# Editing a nanobody against a bacterial DUF1330 protein

The target is a bacterial DUF1330 domain-containing protein, and the sequence used here may be just one domain of it.

Target sequence: MTAYIISRVSISDRQAMTGYMADAPESVHAYGGEYLVRTGDITALEGDAAYERVVVVKFPDRDKALAWYHSDEYRALRDVRWRSAEAHIICVPGEEG

Starting binder, a 126-residue nanobody (VHH): QVQLQESGGGLVQAGGSLRLSCAASGNIFSKSWNGWYRQAPGKERELVASIFRRGKAVYADSVKGRFTISRDNAKNTVYLQMNSLKPEDTAVYYCAAYYLRPSDDDPFYYDYYKYWGQGTQVTVSS

The site is largely helical, taking in target residues from Arg14 to Tyr31, along with Glu73. Neighbouring strands contribute Ile11, Tyr35, Arg38, Glu52 and Arg53, and a loop adds Gly32. Both chains are numbered sequentially, not by an antibody scheme.

All structures and binding outcomes here come from computation, not measurement. Each round edits the working design, the best so far, and is judged against it.

## Round 1: Arg53 to Ser

Changing the binder's Arg53 to Ser in CDR2 leaves predicted binding about the same. Arginine forms salt bridges with target Asp23 and Glu26 and hydrogen-bonds to the backbone of Ala22. Serine gives these up, but keeps a backbone hydrogen bond to Glu26 and adds another bond to that residue, which may compensate. The working design keeps Arg53.

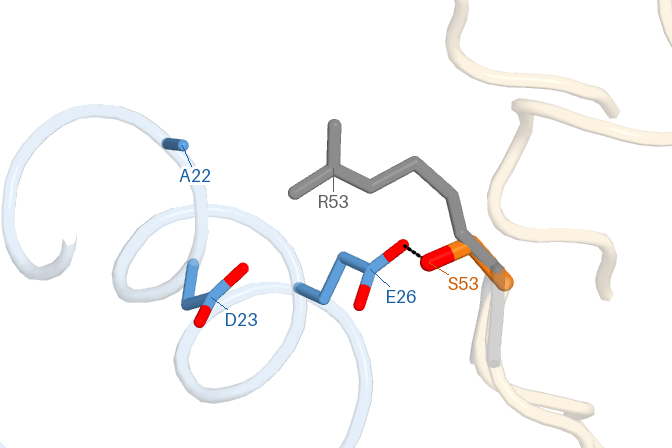
Binder Arg53 to Ser beside target Ala22, Asp23 and Glu26, with the old side chain gray, the new one orange and target residues blue. Only one of the repeated predictions is pictured each time, with dashes for its possible hydrogen bonds; some don't hold up in repeat predictions, and the text doesn't count them.

## Round 2: Asp106 to Asn

With Asp106 to Asn in the binder's CDR3, predicted binding is far weaker. Aspartate forms a salt bridge with target Arg14, whereas the variant has no reliably modelled pose. Asparagine is similar in size but neutral, which suggests that the charge matters. Asp106 stays.

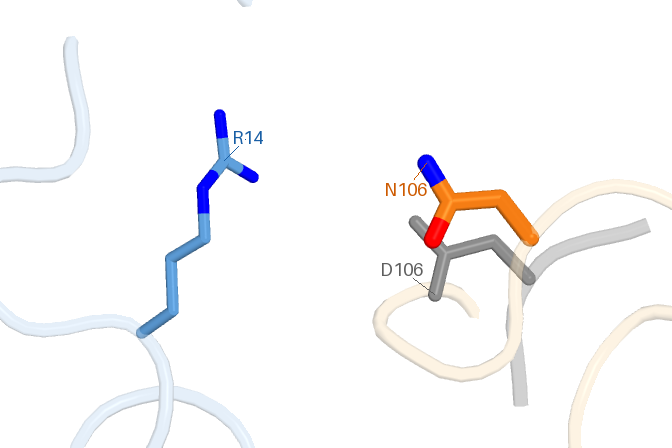
Binder Asp106 to Asn near target Arg14.

## Round 3: Asp106 to Pro

Asp106 to Pro is predicted to be severely damaging. Again the binder cannot be placed with confidence. Proline restricts the backbone, but the simplest explanation for both replacements is that neither can pair with target Arg14 by charge. The edit is dropped.

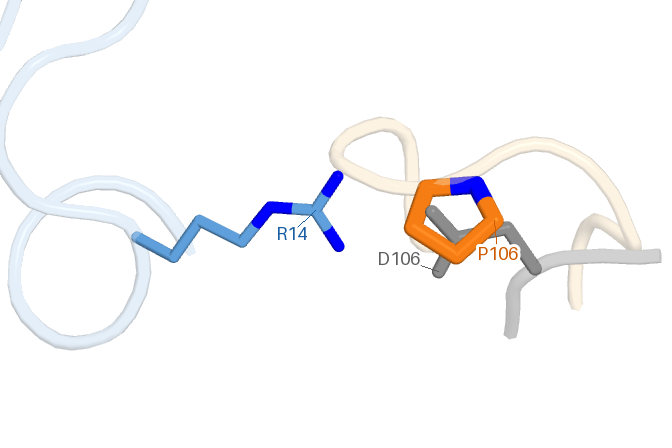
Binder Asp106 to Pro near target Arg14, with the variant laid onto the earlier design's pose.

## Round 4: Tyr113 to Asp

Tyr113 to Asp, in CDR3, is predicted to be advantageous. Neither side chain touches the target consistently, so any effect is probably indirect.

Elsewhere, binder Trp33 shifts from target Ala30 to Pro25 and gains a hydrogen bond to His29. Binder Ser50 gains one to the backbone of Ala30, while binder Leu100 leaves Pro25. The nanobody may sit better on the helix, though the contacts do not show why. Asp113 joins the working design.

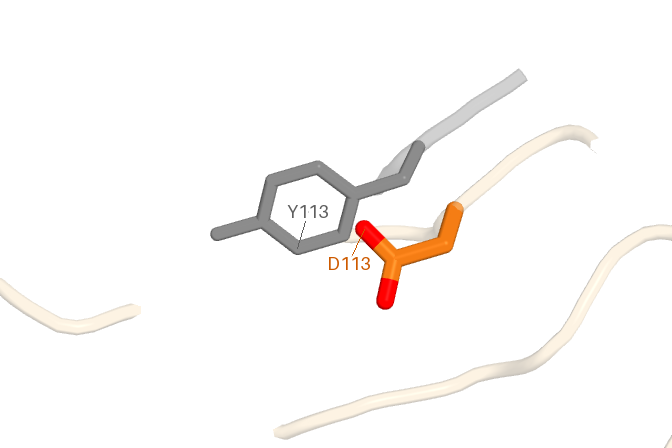
Binder Tyr113 to Asp, with no target residue close enough to be drawn.

## Round 5: Lys56 to Tyr and Phe108 to Trp

Predicted binding is weaker when Lys56 to Tyr in CDR2 is combined with Phe108 to Trp in CDR3. Tyr56 still lies against target Glu73, but a hydrogen bond replaces lysine's salt bridge. Phe108 fits against target Ile11, Arg14, Met17 and Met21; the larger tryptophan retains only Arg14 and adds a backbone hydrogen bond to Thr18.

Binder Tyr110 also moves from Met21 to Thr18, and Ser50 loses its bond to Ala30. Either edit could be responsible, and neither is kept.

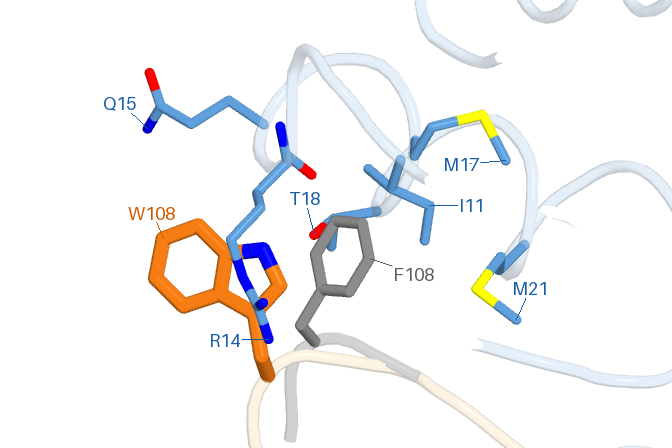
Binder Phe108 to Trp among target Ile11, Arg14, Gln15, Met17, Thr18 and Met21.

## Round 6: Tyr110 to Val

Tyr110 to Val in CDR3 is predicted to be tolerated, with no clear gain. Valine loses tyrosine's contact with target Ala22 but preserves the packing on Met21 and the backbone hydrogen bond to Arg38. A small nonpolar side chain apparently suffices. The working design retains Tyr110.

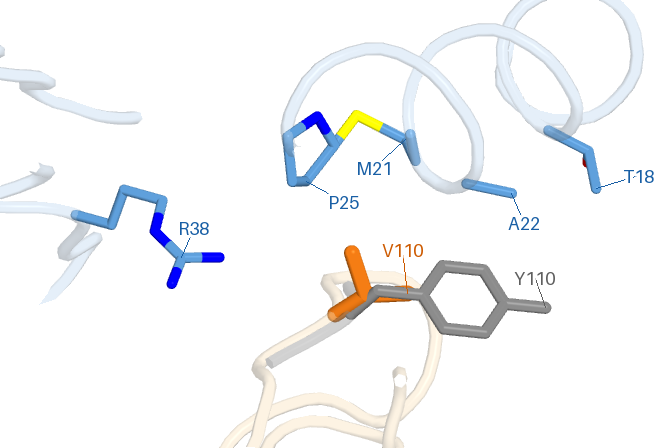
Binder Tyr110 to Val near target Thr18, Met21, Ala22, Pro25 and Arg38.

## Round 7: Leu100 to Phe and Phe108 to Tyr

Together, the CDR3 edits Leu100 to Phe and Phe108 to Tyr make predicted binding much weaker. Beforehand, Leu100 rests on target Ala22 and Phe108 occupies the patch around Met17 and Met21. Afterwards there is no dependable pose to inspect. Both edits add bulk, but this round alone cannot assign blame, and the pair is discarded.

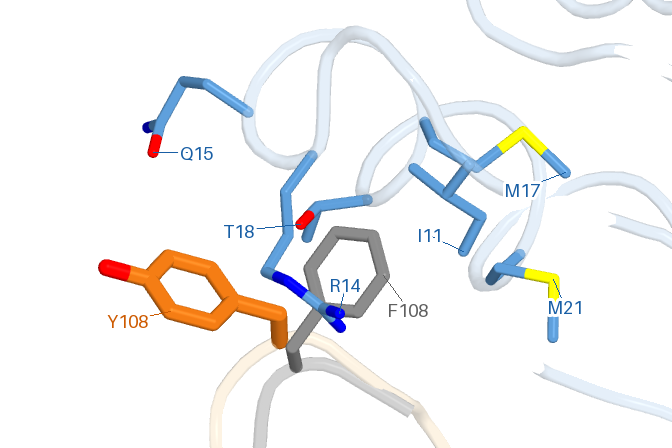
Binder Phe108 to Tyr among target Ile11, Arg14, Gln15, Met17, Thr18 and Met21.

## Round 8: Val58 to Pro

Val58 to Pro, in the CDR2 region, is predicted to be highly damaging. Valine packs against target Tyr31, while proline only grazes Ala30 and Glu73. Binder Ser50 loses its hold on Ala30, and Trp33 its hydrogen bond to His29. Proline lacks a backbone NH and suits strands poorly, so it may distort the surface that supports these neighbours. Val58 remains.

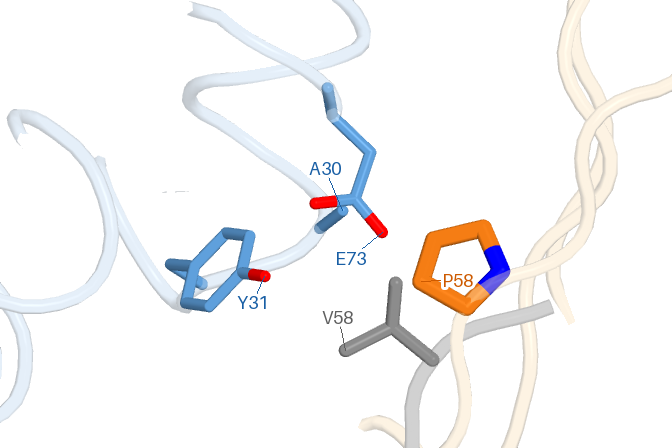
Binder Val58 to Pro near target Ala30, Tyr31 and Glu73.

## Round 9: Tyr109 to Gly

Predicted binding hardly changes with Tyr109 to Gly in CDR3. Tyrosine touches target Ile11, Met21 and Arg53 and hydrogen-bonds to Glu52, whereas glycine makes no lasting contact. The loop seems to adapt: binder Asp106 switches its salt bridge from target Arg14 to target Arg53, and binder Tyr112 reaches Pro25. A residue can look well connected and still be dispensable. With no gain, Tyr109 stays.

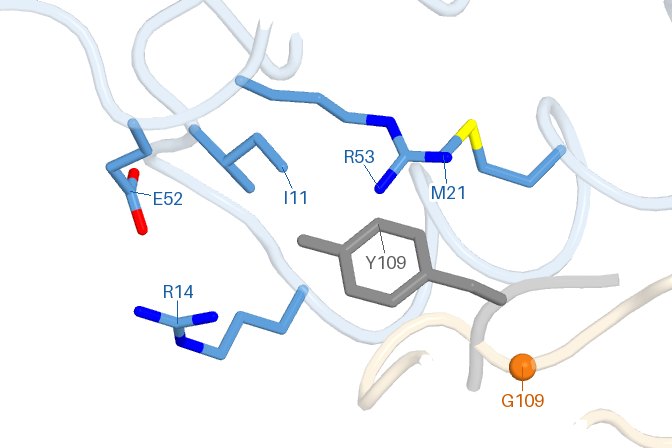
Binder Tyr109 to Gly near target Ile11, Arg14, Met21, Glu52 and Arg53.

## Round 10: Asp111 to Tyr

The CDR3 edit Asp111 to Tyr is predicted to be roughly neutral. Aspartate forms a salt bridge with target Arg38 in the working design, and tyrosine finds no steady partner. Compare Asp106: salt bridges are not equally valuable, though the contacts do not explain the difference. Asp111 is retained.

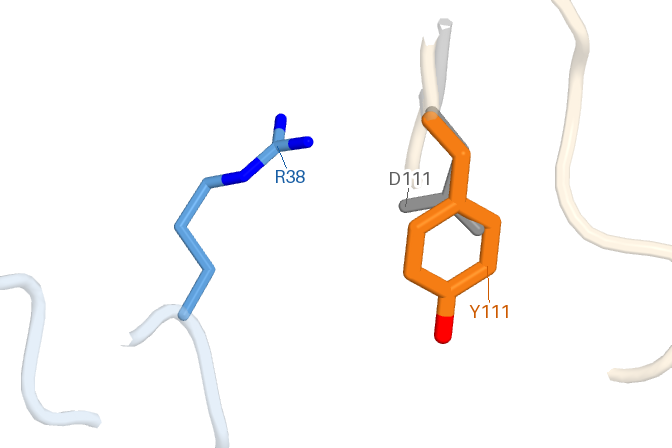
Binder Asp111 to Tyr near target Arg38.

## Round 11: Phe108 to Tyr

On its own, Phe108 to Tyr is predicted to be tolerated. Like tryptophan, tyrosine gives up target Ile11, Met17 and Met21, stays on Arg14 and makes a backbone hydrogen bond to Thr18. The edit brings no gain and is not adopted.

It does clarify earlier rounds. The loss in round 7 points to Phe100, alone or in combination with Tyr108. The contact shifts here also mirror those in round 5, casting suspicion on Lys56 to Tyr without clearing the bulkier Trp108.

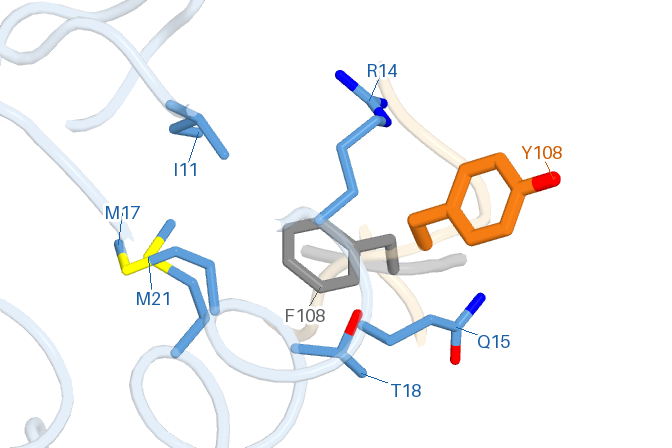
Binder Phe108 to Tyr beside target Ile11, Arg14, Gln15, Met17, Thr18 and Met21.

## Round 12: Trp33 to Leu

Predicted binding is stronger with Trp33 to Leu in CDR1. Tryptophan lies against target Pro25, Glu26 and His29 and hydrogen-bonds to His29. Leucine forgoes that bond and covers Glu26, His29 and Ala30 instead.

Binder Leu47 now reaches target Tyr31, and binder Arg53 packs on Glu26 while losing its bond to Ala22. The smaller side chain plausibly lets the helix nestle more closely against the nanobody. Leu33 is carried forward.

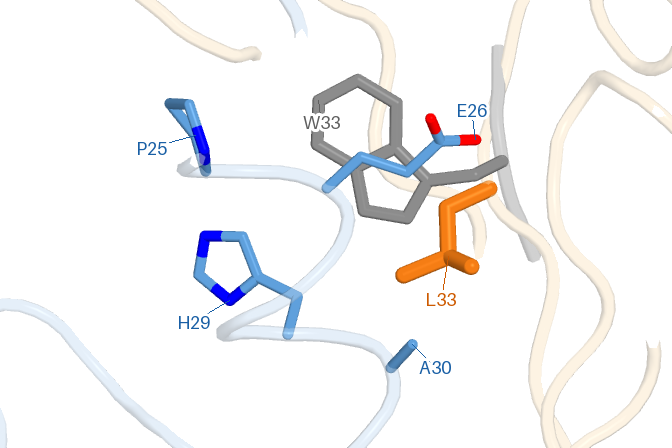
Binder Trp33 to Leu against target Pro25, Glu26, His29 and Ala30.

## Round 13: Leu100 to His and Asp104 to Tyr

Leu100 to His and Asp104 to Tyr, both in CDR3, are jointly predicted to be advantageous. Leucine at this stage touches target Pro25. Histidine keeps that contact, extends to Glu26 and hydrogen-bonds to His29, which lost such a partner in round 12. Unlike phenylalanine, it offers a compact ring with polar nitrogens.

Position 104 has no steady target contact before or after. His100 is therefore the more visible explanation, but neither edit is tested alone. Both enter the working design.

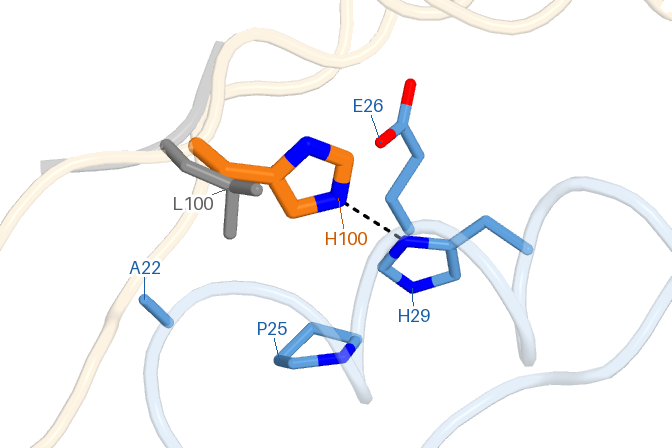
Binder Leu100 to His near target Ala22, Pro25, Glu26 and His29.

## Round 14: Ser103 to Tyr

Ser103 to Tyr in CDR3 makes little difference to predicted binding. Neither residue engages the target consistently, so the added ring seems to find nothing useful to cover. Ser103 stays.

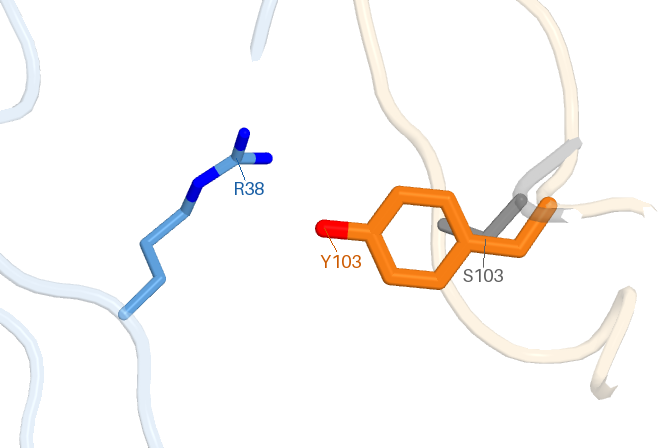
Binder Ser103 to Tyr, shown with target Arg38.

## Round 15: Tyr112 to Phe

Tyr112 to Phe in CDR3 is predicted to be tolerated, without improvement. Both rings pack against target His29 and Tyr35, and phenylalanine also touches Arg38, while binder Phe52 loses contact with Tyr31. The hydroxyl appears unnecessary. The working design keeps Tyr112.

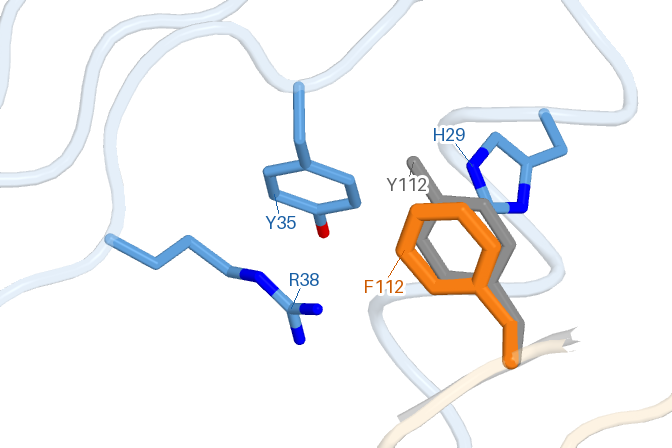
Binder Tyr112 to Phe beside target His29, Tyr35 and Arg38.

## Round 16: Tyr112 to Gln

Tyr112 to Gln leaves predicted binding far weaker. Glutamine still touches target His29 but loses Tyr35, and a new hydrogen bond from binder Tyr98 to target Glu34 does not make up for it. Read with the phenylalanine result, this suggests that the position needs a broad aromatic face against the target's two rings. The edit is rejected.

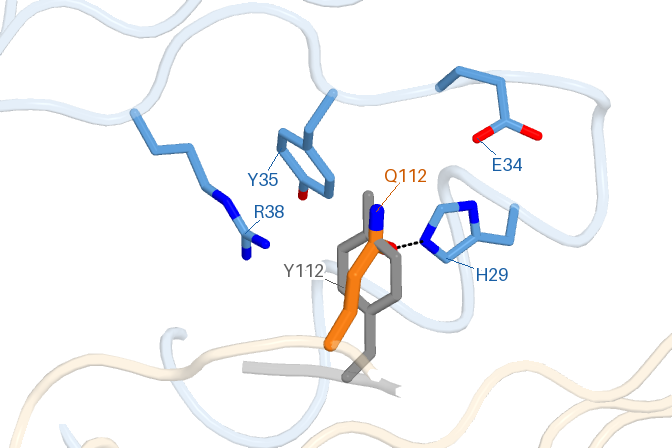
Binder Tyr112 to Gln near target His29, Glu34, Tyr35 and Arg38.

## Round 17: Ser50 to Ile

Ser50 to Ile in CDR2 is predicted to be very damaging. Serine both touches target Ala30 and hydrogen-bonds to its backbone; isoleucine can only pack there. Binder Leu47 and Phe52 lose target Tyr31, and Phe52 also loses Ser27. Since the hydrogen bond disappears harmlessly in round 11, extra bulk pushing the helix away is the likelier cause. Ser50 stays.

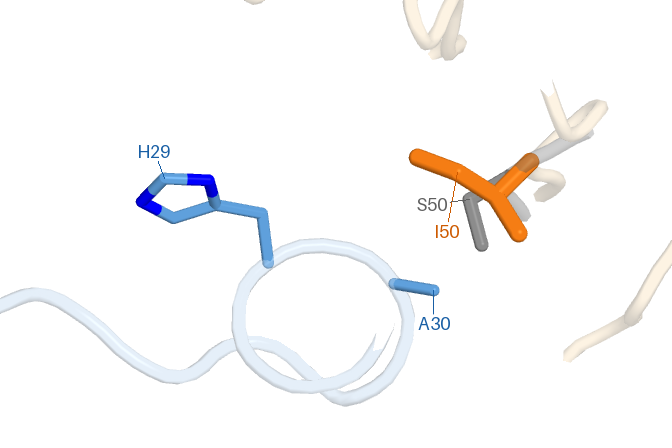
Binder Ser50 to Ile beside target His29 and Ala30.

## The final design

The best design is the one from round 13, carrying Trp33 to Leu, Leu100 to His, Asp104 to Tyr and Tyr113 to Asp. Its predicted binding is far stronger than that of the starting nanobody, and its interface is modelled with confidence.

Final sequence: QVQLQESGGGLVQAGGSLRLSCAASGNIFSKSLNGWYRQAPGKERELVASIFRRGKAVYADSVKGRFTISRDNAKNTVYLQMNSLKPEDTAVYYCAAYYHRPSYDDPFYYDYDKYWGQGTQVTVSS

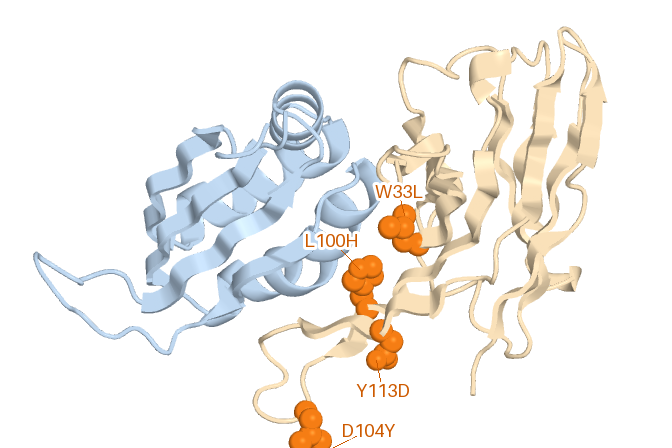
The final complex, with the target pale blue, the binder pale orange and side chains that differ from the start as orange spheres.

## What this target wants from a binder

The predictions favor a close fit along the target helix from Pro25 to Tyr31. On the binder, that means leucine over tryptophan at 33, a small serine at 50 and valine at 58, with Leu47 and Phe52 packing alongside. Histidine suits position 100, although its benefit is seen only together with Tyr104.

In CDR3, the predictions also favor an aromatic ring at 112 against target His29 and Tyr35, and a negative charge at 106 within reach of a target arginine. Aspartate is preferred to tyrosine at 113, apparently for indirect reasons. Binder Lys56, opposite target Glu73, is prudent to keep. Position 108 accepts phenylalanine or tyrosine, and binder positions 53, 103, 109, 110 and 111 each tolerate the single replacement tried.

The changes to avoid are bulk at 50, proline at 58, and loss of the charge at 106 or the ring at 112. Phe100 with Tyr108, and Tyr56 with Trp108, are also predicted to weaken binding.